# Nanobody variants against a Sutterellaceae GATA-type domain protein

The target is a GATA-type domain-containing protein from Sutterellaceae, possibly a single domain of it.

Target sequence: MNPNVTENLVCPVCKGRLGWNAESEEFLCTACGLAFAVRDGIPDMIAHDAREMTEEELEELRLKEKKAEASAARL

Starting nanobody (VHH): EVQLVESGGGVVQPGGSLRLSCAASGSISSIPFMYWYRQAAGIERELIATISDSRRAKYVDSVKGRFTISRDNSENTMYLQMNSLRAEDTGLYYCAAIAEVRGGILLYWGQGTLVTVSS

The site combines the target's strand residues W20, E25, F27 and V38 with nearby loops, including the N-terminal stretch up to L9 and the segment from D40 to P43. Numbering is sequential along each chain and follows no antibody scheme. All structures and binding effects here are computed, not measured, and may be mistaken.

Each design makes one change to the working design, the best so far.

## 1. L106F

What does L106F do in the binder's CDR3?

Result: Predicted affinity rises, and the change is kept. Leucine rests against target N8 alone, while phenylalanine spans T6, E7 and N8, suggesting that a broad ring covers this loop better. Binder S52 also gains a hydrogen bond to target E25.

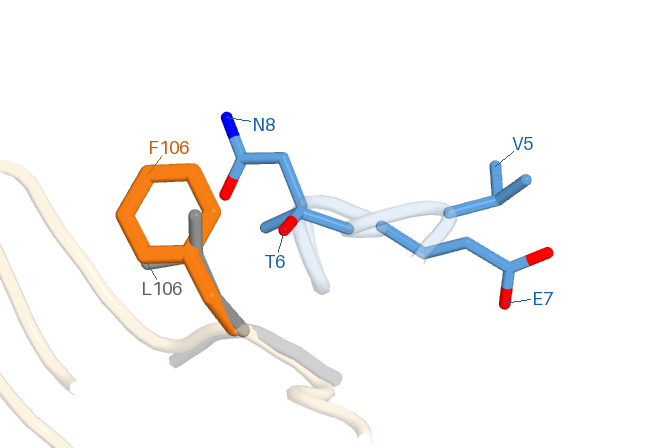
L106F beside target V5, T6, E7 and N8, with the old side chain gray, the new one orange and target residues blue. Each close-up shows one of several predicted models, with close polar atoms joined by dashes; the text goes by what most predictions agree on, which may be fewer bonds.

## 2. F33L

How does F33L fare in CDR1?

Result: It comes out far ahead in the prediction and joins the working design. Phenylalanine touches target W20, V38 and G41, whereas leucine meets F27, V38 and P43. The smaller, branched side chain probably fits this hydrophobic patch better, although binder I98 loses contact with target L9.

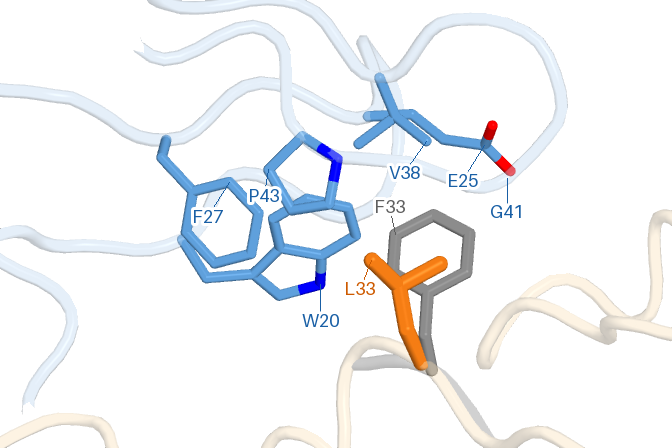
F33L among target W20, E25, F27, V38, G41 and P43.

## 3. L107Y

What follows from L107Y in CDR3?

Result: Predicted affinity holds about steady, so leucine stays. Tyrosine keeps the contacts with target E7, adds a backbone hydrogen bond to T6 and reaches L9. Neighboring binder residues trade contacts along the same loop, with no evident net benefit.

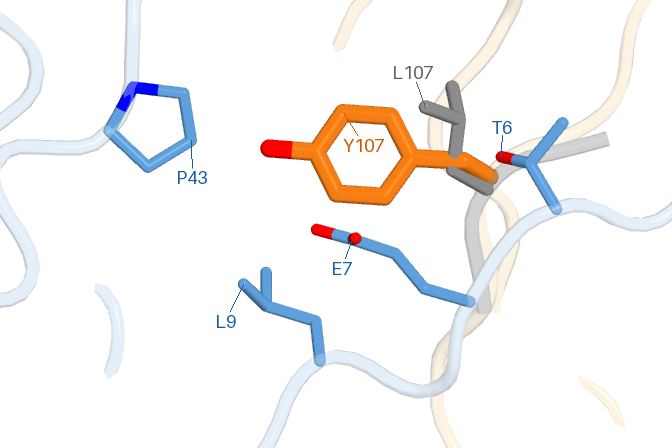
L107Y with target T6, E7, L9 and P43.

## 4. Y108W

Does Y108W, at the end of CDR3, make a difference?

Result: It scores about level with the working design and is set aside. Tyrosine leans on target T6, while tryptophan finds no lasting partner, which suggests that this contact contributes little.

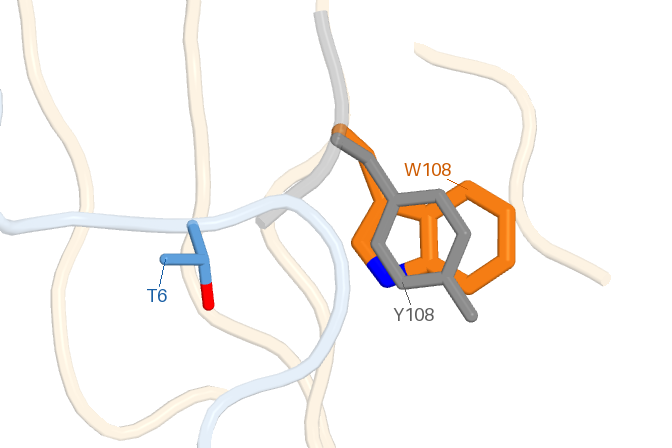
Y108W near target T6.

## 5. I105E

What happens when I105E puts a charge into CDR3?

Result: Predicted affinity falls sharply, and isoleucine stays. It pairs its backbone with target L9 and nestles against L9, L18 and F27. The variant cannot be placed reliably on the target, plausibly because burying a carboxylate among these nonpolar residues is costly.

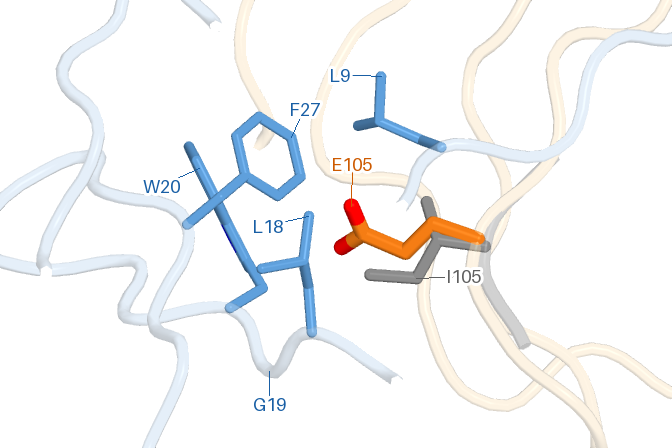
I105E laid onto the earlier design's pose, with target L9, L18, G19, W20 and F27.

## 6. P32W

How does the design respond to P32W in CDR1?

Result: The prediction is essentially unchanged, and proline remains. Tryptophan adds target G19 to proline's contacts with W20 and F27. Binder L33, I98 and I105 gain or lose packing nearby, so the extra bulk may simply redistribute contacts.

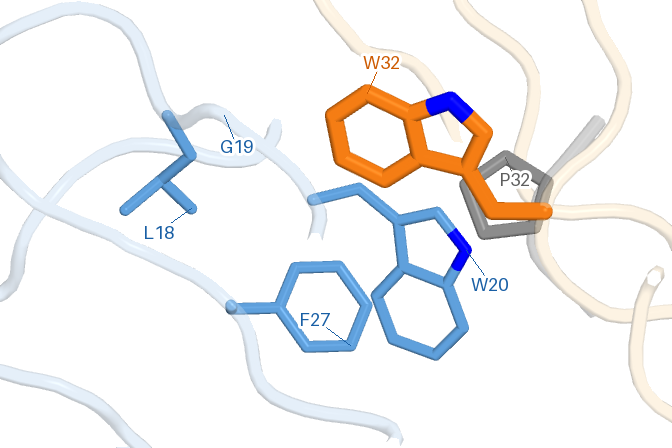
P32W beside target L18, G19, W20 and F27.

## 7. L107F

What about L107F in CDR3?

Result: It comes out behind in the prediction and is dropped. Phenylalanine retains the backbone hydrogen bond with target E7 but loses leucine's packing there. Tyrosine preserves that packing and scores level, so the lost contact is a likelier cause than the ring itself.

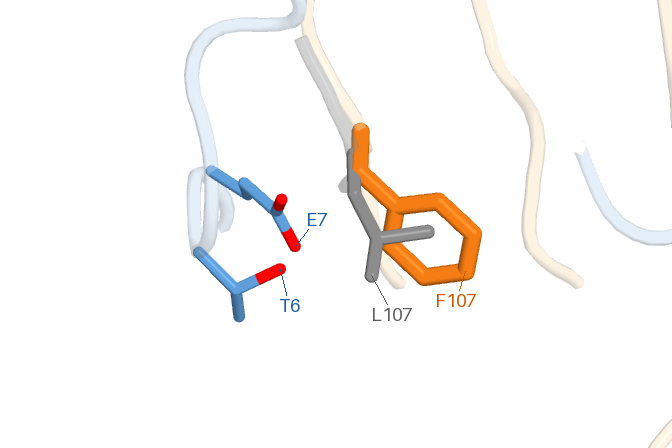
L107F with target T6 and E7.

## 8. S54T

What is the effect of S54T in CDR2?

Result: Predicted affinity hardly moves, and the change is not kept. Serine only grazes target A22 and E25. Threonine settles against A22, and binder K58 gains packing with target D40, but these additions apparently count for little.

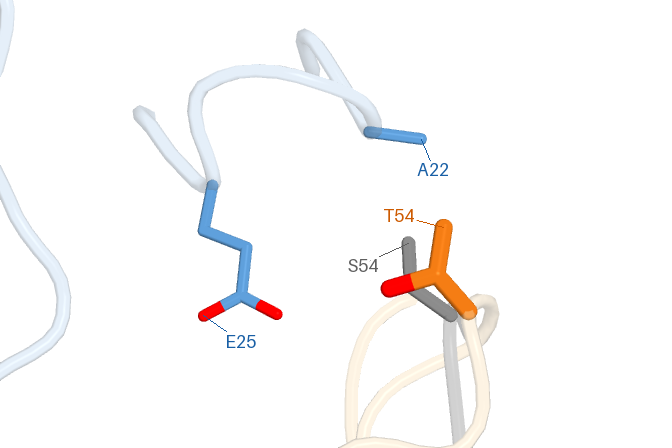
S54T near target A22 and E25.

## 9. S52N

How does S52N, also in CDR2, compare?

Result: It scores below the working design, so serine stays. Both residues hydrogen-bond to target E25. Binder R56 stops packing against E25 while K58 gains packing with target D40. The larger amide may crowd E25, though the contacts give no clear explanation.

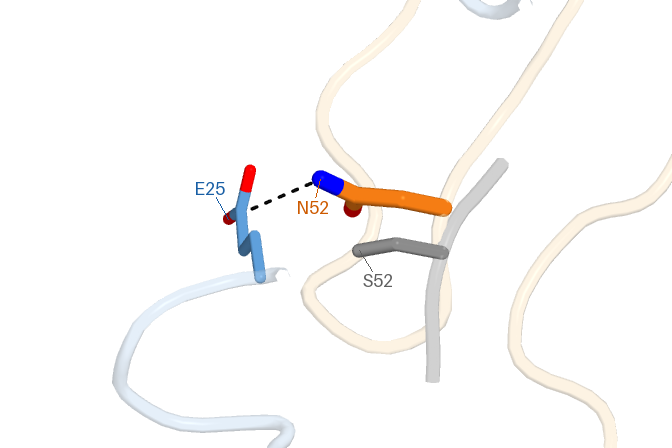
S52N beside target E25.

## 10. Y35R

What does Y35R do in CDR1?

Result: It is predicted to destabilize the complex greatly and is discarded. Arginine still hydrogen-bonds to the backbone of target G41 but no longer lies against it, and binder V101 loses its backbone hydrogen bond to target R17. A flexible, charged chain seems a poor substitute for tyrosine's flat ring.

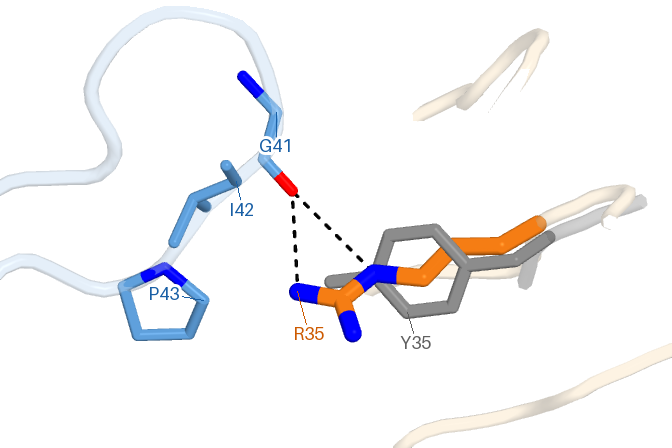
Y35R with target G41, I42 and P43.

## 11. E100W

Where does E100W in CDR3 leave the design?

Result: It scores far below the working design, and glutamate remains. Glutamate has no persistent target contact at this stage, and the variant yields no trustworthy binding arrangement, so contacts cannot explain the drop. Tryptophan might distort CDR3, or the negative charge might matter near target R17.

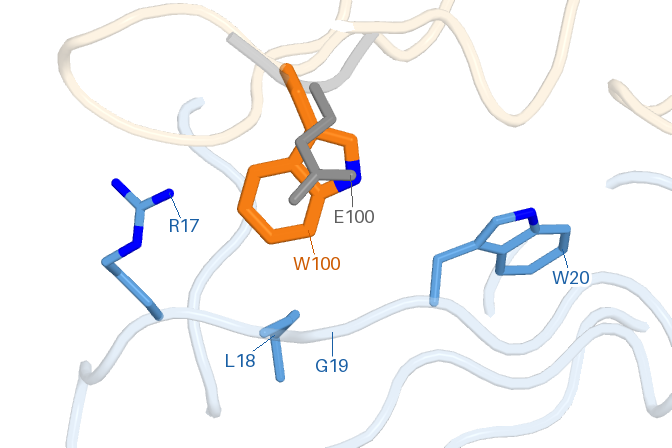
E100W with target R17, L18, G19 and W20.

## 12. R102Y

Does R102Y in CDR3 shift the prediction?

Result: The two designs come out about even, and arginine stays. Binder positions 101 and 102 both lose their backbone hydrogen bonds to target R17, leaving tyrosine without a regular partner. Those bonds appear dispensable here.

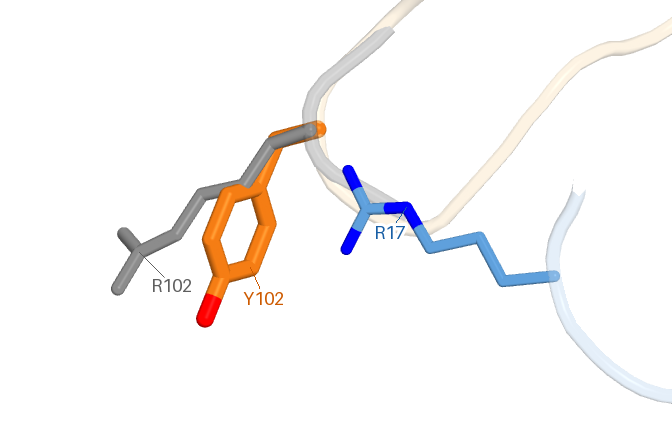
R102Y near target R17.

## 13. Y108S

What happens when Y108S removes a ring from CDR3?

Result: Predicted affinity is about the same, so tyrosine is retained. Its packing against target T6 shrinks to a glancing touch with serine. Since tryptophan is also neutral, side-chain size seems unimportant here.

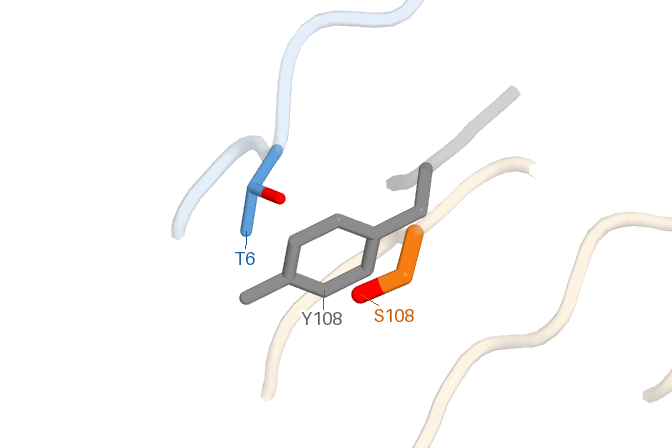
Y108S beside target T6.

## 14. Y35W

How does Y35W fare in CDR1?

Result: Predicted affinity falls, and tyrosine stays. Tryptophan keeps the hydrogen bond to the target's G41 backbone, but its packing moves from G41 to I42 and P43. Elsewhere, some contacts with target E25 and R17 disappear. As with arginine, the hydrogen bond alone seems insufficient without a close fit against G41.

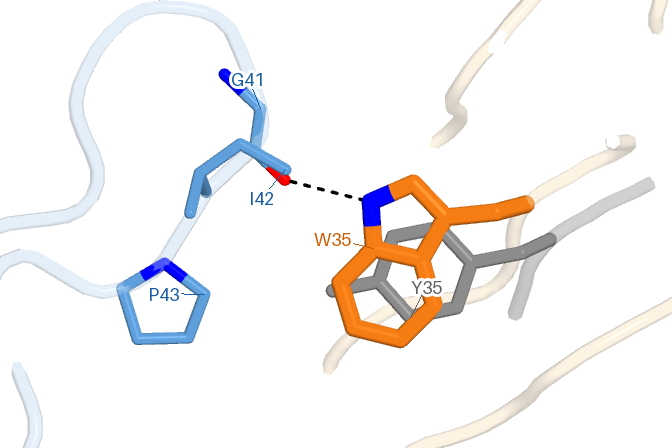
Y35W with target G41, I42 and P43.

## 15. S54L

What follows from S54L in CDR2?

Result: It is predicted to stabilize the complex and enters the working design. Where serine skims target A22 and E25, leucine presses against A22 and E23. Binder R56 shifts its packing from target E25 to E23 and hydrogen-bonds to that residue's backbone, while binder S52 loses its bond to E25. Binder L33 also gains contact with target W20. Reaching E23 may be what separates leucine from threonine.

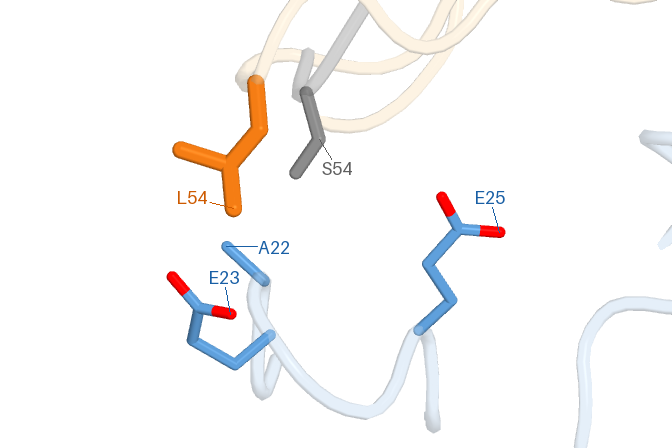
S54L beside target A22, E23 and E25.

## 16. R102Y

What does R102Y do with binder L54 in place?

Result: It again scores about level and is left out. This time tyrosine preserves arginine's backbone hydrogen bond to target R17, an interaction that needs no particular side chain.

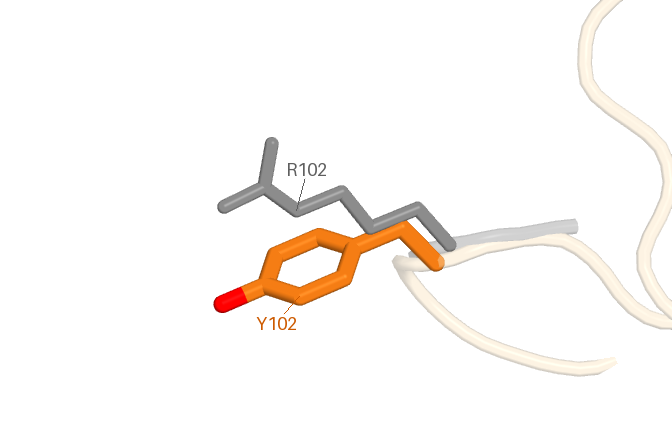
R102Y, with no target residue close enough to be drawn.

## 17. I98F

How does I98F in CDR3 compare?

Result: Predicted affinity stays much the same, and isoleucine remains. Phenylalanine keeps contact with target P43 but swaps F27 for L9, while other binder contacts shuffle along target V5 to E7. Either hydrophobic side chain appears adequate.

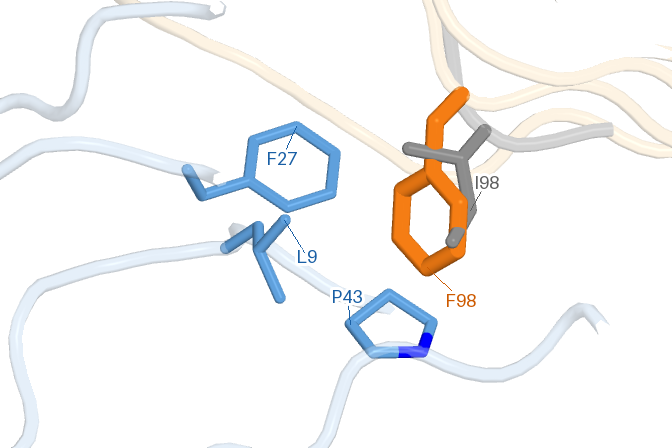
I98F among target L9, F27 and P43.

## Which design ranks highest?

The best design combines L106F, F33L and S54L. It comes out far ahead of the start in the prediction, with moderate confidence in its modelled interface.

Final sequence: EVQLVESGGGVVQPGGSLRLSCAASGSISSIPLMYWYRQAAGIERELIATISDLRRAKYVDSVKGRFTISRDNSENTMYLQMNSLRAEDTGLYYCAAIAEVRGGIFLYWGQGTLVTVSS

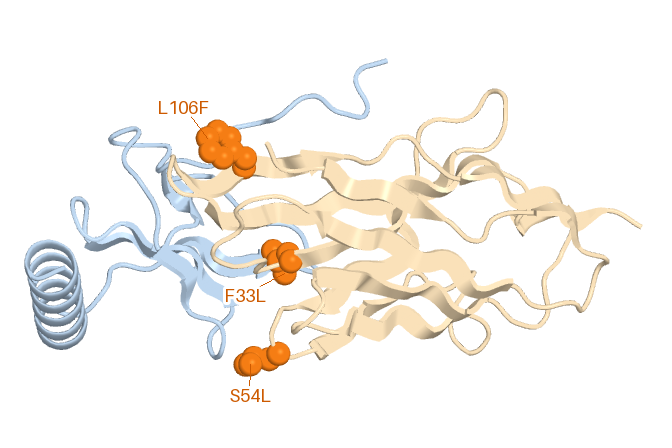
The final complex, with the target pale blue, the binder pale orange and side chains that differ from the start as orange spheres.

## What does this target want from a binder?

The predictions favor a nonpolar center, with binder P32, L33, I98 and I105 covering the surface around target W20 and F27. Fit seems to matter more than bulk: leucine is preferred to phenylalanine at 33, and the larger rings tried at 32 and 98 add nothing.

Around that center, they favor tyrosine at binder position 35 against target G41, phenylalanine at 106 along target T6 to N8, and leucine at 54 reaching target A22 and E23. Binder I105 and L107 pair their backbones with target L9 and E7. Glutamate is preferred to tryptophan at binder position 100 and forms a salt bridge with target R17 in the final model. Binder positions 102 and 108 tolerate the changes tried.

The predictions argue most strongly against I105E, Y35R and E100W, which put charge at packed positions or replace a charge with bulk. They also disfavor Y35W, S52N and L107F, each of which keeps its own hydrogen bond but gives up existing packing.